# A minibinder for Spirosoma phosphinothricin acetyltransferase

Target sequence: MQIRTVQPTDWPAMAAIYQQGINTGNATMETQAPSPETMATSYMVSPQLVAVEDGDVIGYALLTAVSGRCIFSGVAEVSLYIDTAHRGKGVGQRLLNQLIGESEEKSLWTLQASILRENVASIALHKRCGFREVGYHERIGKRAGIWRDILLLERRSTQVGID

Starting binder, 75 residues: NEEEALKKFYEKIKKKVEKKPDDFNVLYALLSALRALKEKNPEYKEEFDKFFKKLKRILKKTSPTHKYYIEPLEQ

Here is the predicted structure of the unmutated complex.
């Protein structure tokens, strides 16, 4: 398994993996993946990472800006998805750790994650990678007829934005 | 077929450029595809240069760290 920068032709596979996450009902409030070309224009352009095994994209890690305000320019939110057949093999931890390192190279000082309460695997993964639970949003949205809580986790860099 | 998939992605991003001609993320996606295409077919070089110049103008106005986004496209 290799981690590398996203290439233009990866987006269809990434969109398919995102749809797998949607189909679990516990990965996101979204109900349908966007087209690959829409997805390709919806995230911070760098860093963008894929995990590849045997020529196949098996996971990805992306960032979105949290705010348009300059004073929060070093804060980004994580989007991390693993192909269903490759879950539980440490792929997510390797992707998230590399995303953390590359985010620090890009002067990002805080990464945040908004995780549905039921997604215990993702919560545990982020905590293993140094994220702390900041709080939760109680019944903040209704998905498929069910009110859902969203946990907010974050990791403050010890390397960027120190002084 | 990698080349065919790349052309298909490029054509779809190009349609997005028509709707959002000054959007940084859309232009960056277009340029990423054009960079890969021009390495295989030089006729894409003129279009790459045109949009790259546009992207650089946008970054100069909006981002003090624009080097980090430009250098990967120059590779």
């Amino acid at each position: 398994m290799q981690i590398r920068t996203v290439q233009p032709t990866d987006w269809p596979a990434m969109a398919a993996i995102y749809q797998q996450g949607i189909n679990t009902g516990n990965a996101t409030m979204e109900t349908q993946a966007p087209s690959p070309e829409t997805m390709a224009t919806s995230y911070m352009v760098s860093p963008q990472l894929v995990a590849v095994e045997d020529g196949d994209v098996i996971g990805y890690a992306l960032l979105t800006a949290v705010s348009g305000r300059c004073i929060f320019s070093g804060v980004a939110e994580v989007s991390l998805y693993i192909d269903t057949a490759h879950r539980g093999k440490g792929v997510g931890q390797r992707l998230l750790n590399q995303l953390i390192g590359e985010s620090e190279e890009k002067s990002l000082w805080t990464l945040q994650a908004s995780i549905l309460r039921e997604n215990v695997a993702s919560i545990a993964l982020h905590k293993r990678c140094g994220f702390r639970e900041v709080g939760y949003h109680e019944r903040i949205g209704k998905r498929a007829g069910i009110w859902r809580d969203i946990l907010l986790l974050e990791r403050r860099s010890t390397q960027v934005g120190i002084d | 077929n990698e080349e065919e998939a790349l052309k298909k992605f490029y054509e779809k991003i190009k349609k997005k450029v028509e709707k959002k001609p000054d959007d940084f993320n859309v232009l960056y996606a277009l340029l990423s595809a054009l960079r890969a295409l021009k390495e295989k077919n030089p006729e894409y070089k003129e279009e790459f240069d045109k949009f790259f110049k546009k992207l650089k103008r946008i970054l100069k106005k909006t981002s003090p760290t624009h080097k980090y986004y430009i250098e990967p496209l120059e590779q």

The site on this acetyltransferase includes the helical residues P8, T9, W11, E37, T38, A40 and T41, and the loop residues Y43 and V45. The binder's helix 1 lies across the stretch from target P8 to A40, helix 2 meets target T41, Y43 and V45, and helix 4 also reaches V45.

All structures and binding effects here are plausible estimates from structure prediction, and none has been measured. Each candidate is built on the current lead and compared with it. Residues belong to the binder unless marked as the target's.

## The start of helix 1 and the middle of helix 2

Q: What does A5I/Q75N do, with one mutation in helix 1 and one at the C-terminus?

A: It is predicted to strengthen binding. A5 only grazes target T9, whereas the larger, branched I5 packs against it, and E2 now does too. Position 75 makes no lasting contact either way. Better cover of the threonine is the likely explanation, although the mutations are not tested separately. Both carry forward in the current lead.

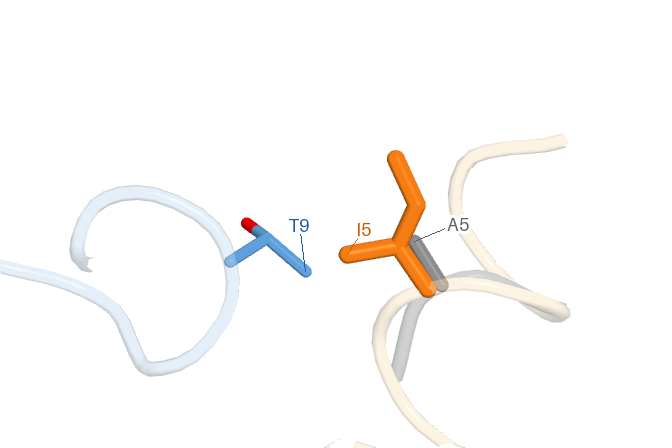
A5I beside target T9, with the old side chain gray, the new one orange and target residues blue. In every panel, a dashed line is a polar contact in that particular model; the text follows the consensus of the predictions, so the two can differ.

Q: How does A29V, in helix 2, compare?

A: Predicted binding is essentially unchanged, so the current lead stays. Valine packs against target A40 and T41, which alanine only brushes, and F9 gains target E37. However, E2 and I5 lose target T9, and N25 stops packing on target T41. The gains and losses seem to cancel.

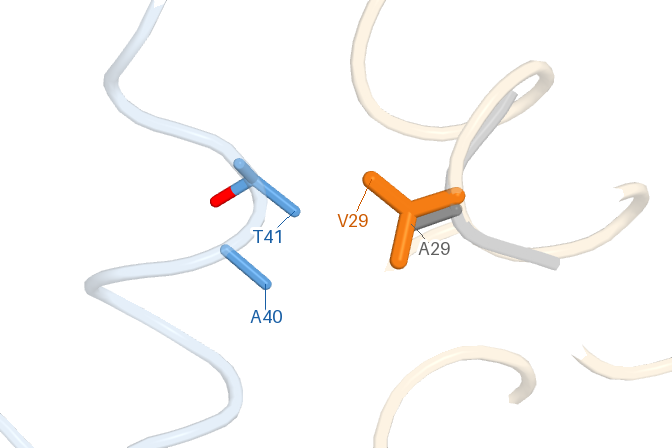
A29V with target A40 and T41.

Q: What follows from I13A/A29P, in helices 1 and 2?

A: The pair is predicted to weaken binding sharply, and the binder has no reliable placement. Alanine removes most of the side chain that rests on target E37. Proline cannot donate a backbone hydrogen bond and may distort helix 2. Either could be responsible.

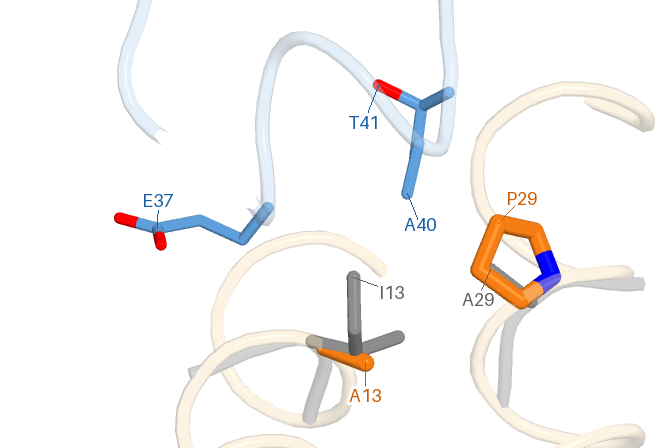
I13A/A29P laid onto the earlier pose, with target E37, A40 and T41.

Q: And I5A/A29N?

A: Much weaker binding is predicted, with no dependable pose. I5A gives up the isoleucine on target T9, but the starting design docks with alanine there. Suspicion therefore falls on N29, whose polar amide may lack room or partners beside target A40 and T41.

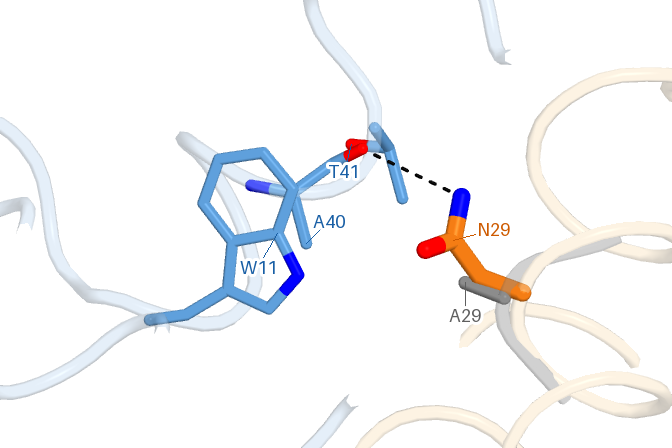
A29N near target W11, A40 and T41.

## Along the face of helix 1

Q: What is the effect of I13F alone?

A: This mutation is predicted to weaken binding greatly. I13 packs against target E37, but with phenylalanine the model cannot settle on a complex. Both side chains are hydrophobic, so shape is the probable issue: a broad, rigid ring may not fit where isoleucine does.

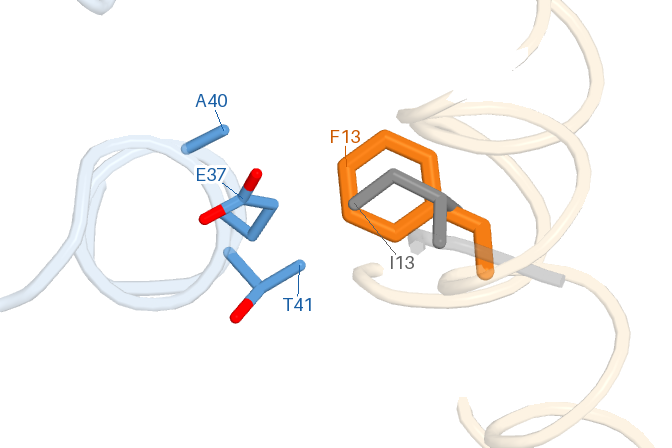
I13F with target E37, A40 and T41.

Q: How does L6N fare?

A: Predicted binding weakens severely, and the docking becomes uncertain. L6 covers target P8 and T9, where a proline ring and a threonine methyl offer nonpolar surface. Asparagine is shorter and polar, so it presumably covers them poorly and is costly to bury.

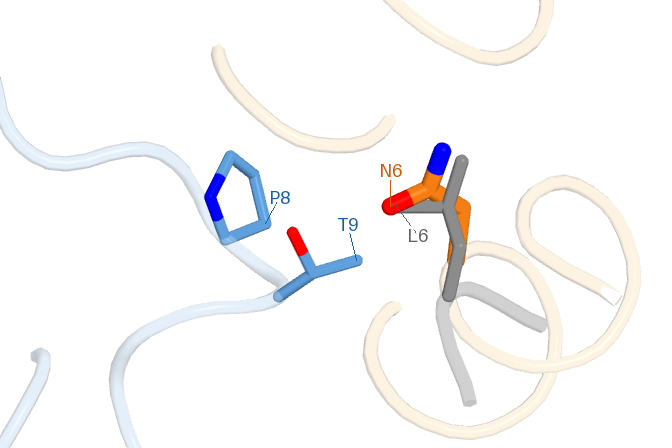
L6N beside target P8 and T9.

Q: What happens with K12E/K16E?

A: The model predicts far weaker binding and finds no convincing arrangement. Both lysines lie against target E37, and K16 also packs on and hydrogen-bonds to target T38. Two new carboxylates would plausibly repel the target's glutamate, though their separate effects are unknown.

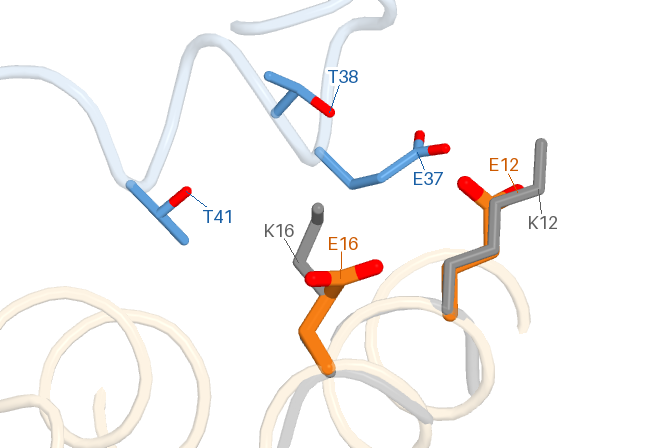
K12E/K16E laid onto the earlier pose, with target E37, T38 and T41.

## Helix 2 opposite target P8

Q: What does A33M bring?

A: It is predicted to weaken binding substantially. Methionine packs on target P8, which alanine hardly reaches, but F9 leaves that proline and gains target P36 and E37. I5 loses target T9, and N25 loses its hydrogen bond to the backbone of target T41. The long side chain appears to push its way in at the expense of established contacts.

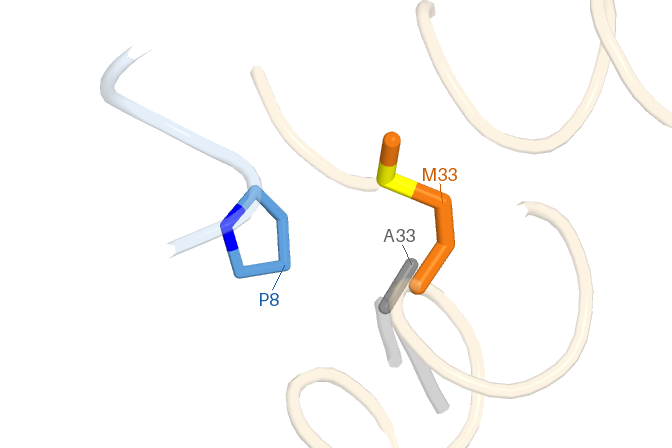
A33M beside target P8.

## Helix 1 around target E37

Q: How does K16S/T65L, in helix 1 and a loop, turn out?

A: Weaker binding is predicted. The short serine loses the lysine's packing on target E37 and T38 and its hydrogen bond, while F9 picks up target E37. Neither residue at position 65 holds a contact. Lost reach at position 16 is the simpler explanation, but L65 could affect the binder's own fold.

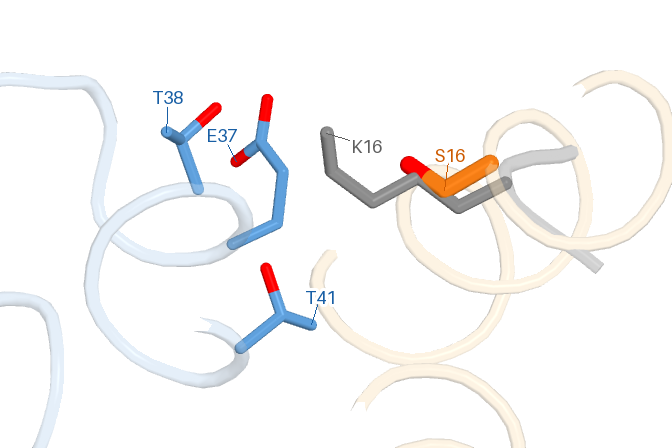
K16S with target E37, T38 and T41.

Q: What about L6A/K12N?

A: This candidate is predicted to weaken binding. N12 still packs on target E37 and adds a hydrogen bond to it, and F9 gains that residue too. A6, however, loses target P8 and scarcely meets target T9. Together with L6N, this suggests that the leucine's nonpolar cover is hard to replace.

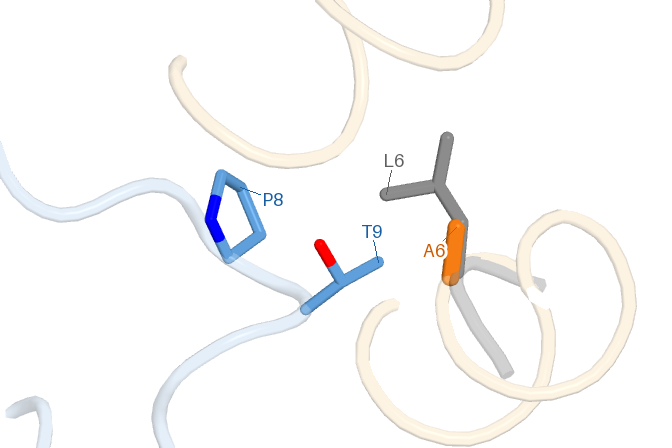
L6A beside target P8 and T9.

Q: What is the result of K12G?

A: It is predicted to strengthen binding, and it joins A5I/Q75N in the current lead. Glycine keeps only a glancing contact with target E37, but F9 now packs there and I5 extends to target P12. Removing the lysine may let helix 1 settle closer, despite glycine's usual cost to a helix. F9 also gains target E37 in less successful candidates, so that contact alone cannot explain the result.

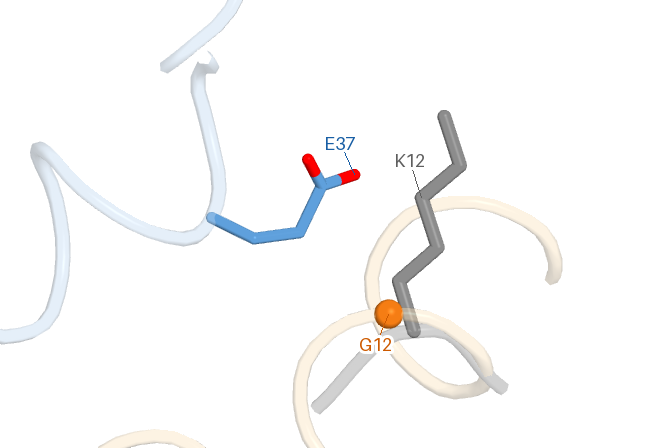
K12G beside target E37.

## The face shared by helices 1 and 2

Q: How does helix 2 respond to A29P/A36D?

A: Binding is predicted to weaken drastically, with no trustworthy pose. In the current lead, A29 just brushes target T41 and A36 has no persistent contact. Both candidates containing P29 lose their docking, consistent with a disrupted helix, but each has a second mutation. Here the added charge of D36 may contribute.

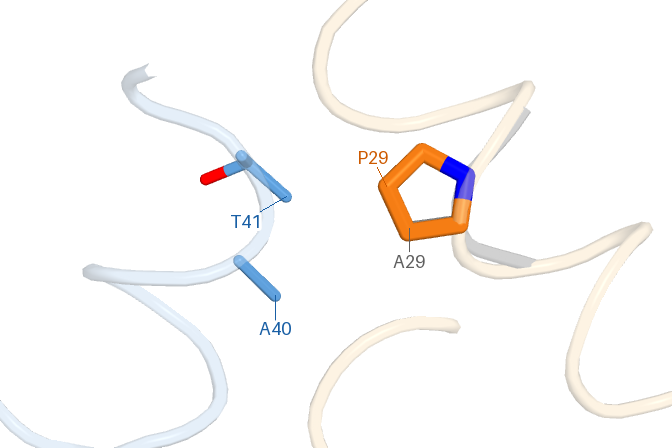
A29P laid onto the earlier pose, with target A40 and T41.

Q: What does I5N/K8Y do in helix 1?

A: A large loss of binding is predicted. N5 gives up the isoleucine's packing on target T9 and P12, keeping only a faint touch on T9, and E2 loses that threonine as well. Y8, like the lysine, only skims target E37. Lost nonpolar cover at position 5 is the likelier cause, although the tyrosine cannot be excluded.

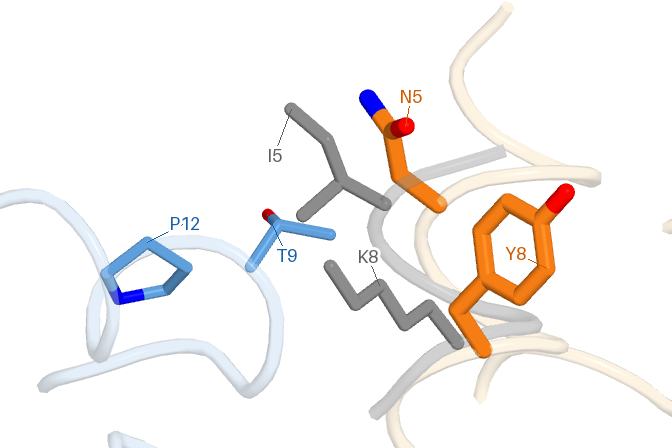
I5N/K8Y with target T9 and P12.

Q: Where does K16L land?

A: Predicted binding stays about level, and the current lead is retained. Leucine still packs on target E37 but loses target T38, including the hydrogen bond, while I5 slips off target P12. The lysine's charge and hydrogen bond therefore seem dispensable if a sizeable side chain still covers the glutamate's carbon chain.

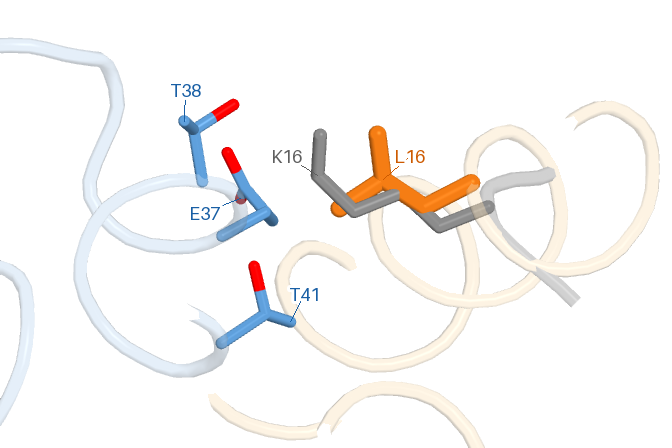
K16L with target E37, T38 and T41.

Q: What comes of F9I/K16R?

A: The pair is predicted to weaken binding. I9 keeps target E37 but trades target P8, W11 and A40 for P12 and P36. R16 packs on target T38 and T41 and hydrogen-bonds to the latter, leaving target E37. I13 also shifts from target E37 to T41, while N25 loses both its packing and its hydrogen bond there. Losing the aromatic ring may drive this rearrangement, or arginine may displace N25.

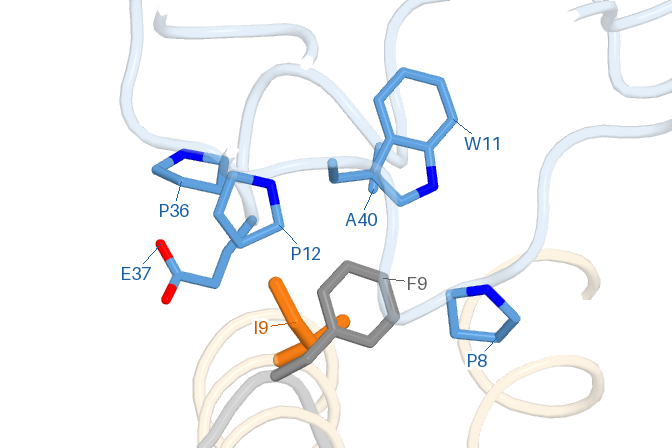
F9I among target P8, W11, P12, P36, E37 and A40.

Q: How does I13K/A29V perform?

A: Predicted binding is much weaker, and no clear binding mode emerges. A29V, next to target T41, is roughly neutral on the previous lead, which points toward I13K. Although lysine could attract target E37, this position seems to need the compact nonpolar shape of isoleucine.

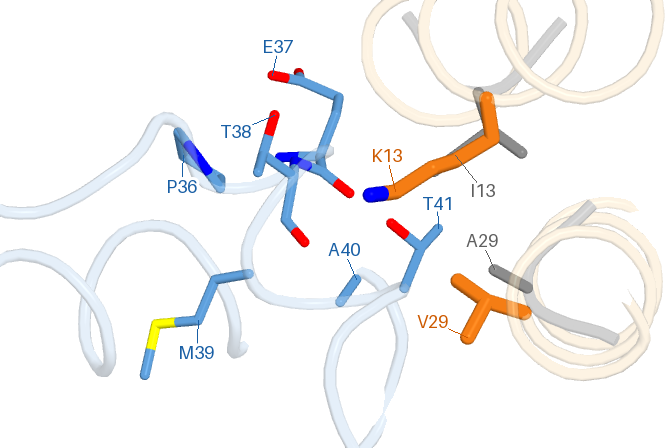
I13K/A29V laid onto the earlier pose, with target P36, E37, T38, M39, A40 and T41.

## What the target wants

The best design overall is A5I/K12G/Q75N, with a confidently modelled interface and stronger predicted binding than the start.

Final sequence: NEEEILKKFYEGIKKKVEKKPDDFNVLYALLSALRALKEKNPEYKEEFDKFFKKLKRILKKTSPTHKYYIEPLEN

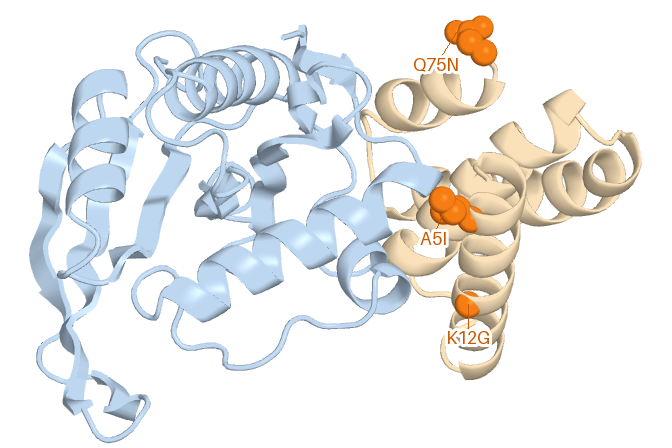
The final complex, with the target pale blue, the binder pale orange and side chains that differ from the start as orange spheres.

The predictions favor a nonpolar face on helix 1: I5 on target T9 and P12, L6 on target P8 and T9, the aromatic F9 against target P8, W11, E37 and A40, and I13 on target E37. Position 12 does best as glycine among the residues tried. Position 16 accepts lysine or leucine, apparently needing enough length to reach target E37.

On helix 2, the favored designs keep N25 hydrogen-bonded to the backbone of target T41, with V26 packed on that residue. F24, Y28 and Y69 gather around target V45, and Y68 meets target K106, though none of these binder positions is tested by mutation. Position 29 suits alanine or valine, and position 33 does better as alanine than methionine.

The predictions disfavor asparagine at position 6 and added bulk at 13 or 33. Evidence from paired mutations also argues against asparagine at 5, alanine or lysine at 13, proline or asparagine at 29, and acidic side chains facing target E37. A new contact is of little value when it displaces the packing already in place.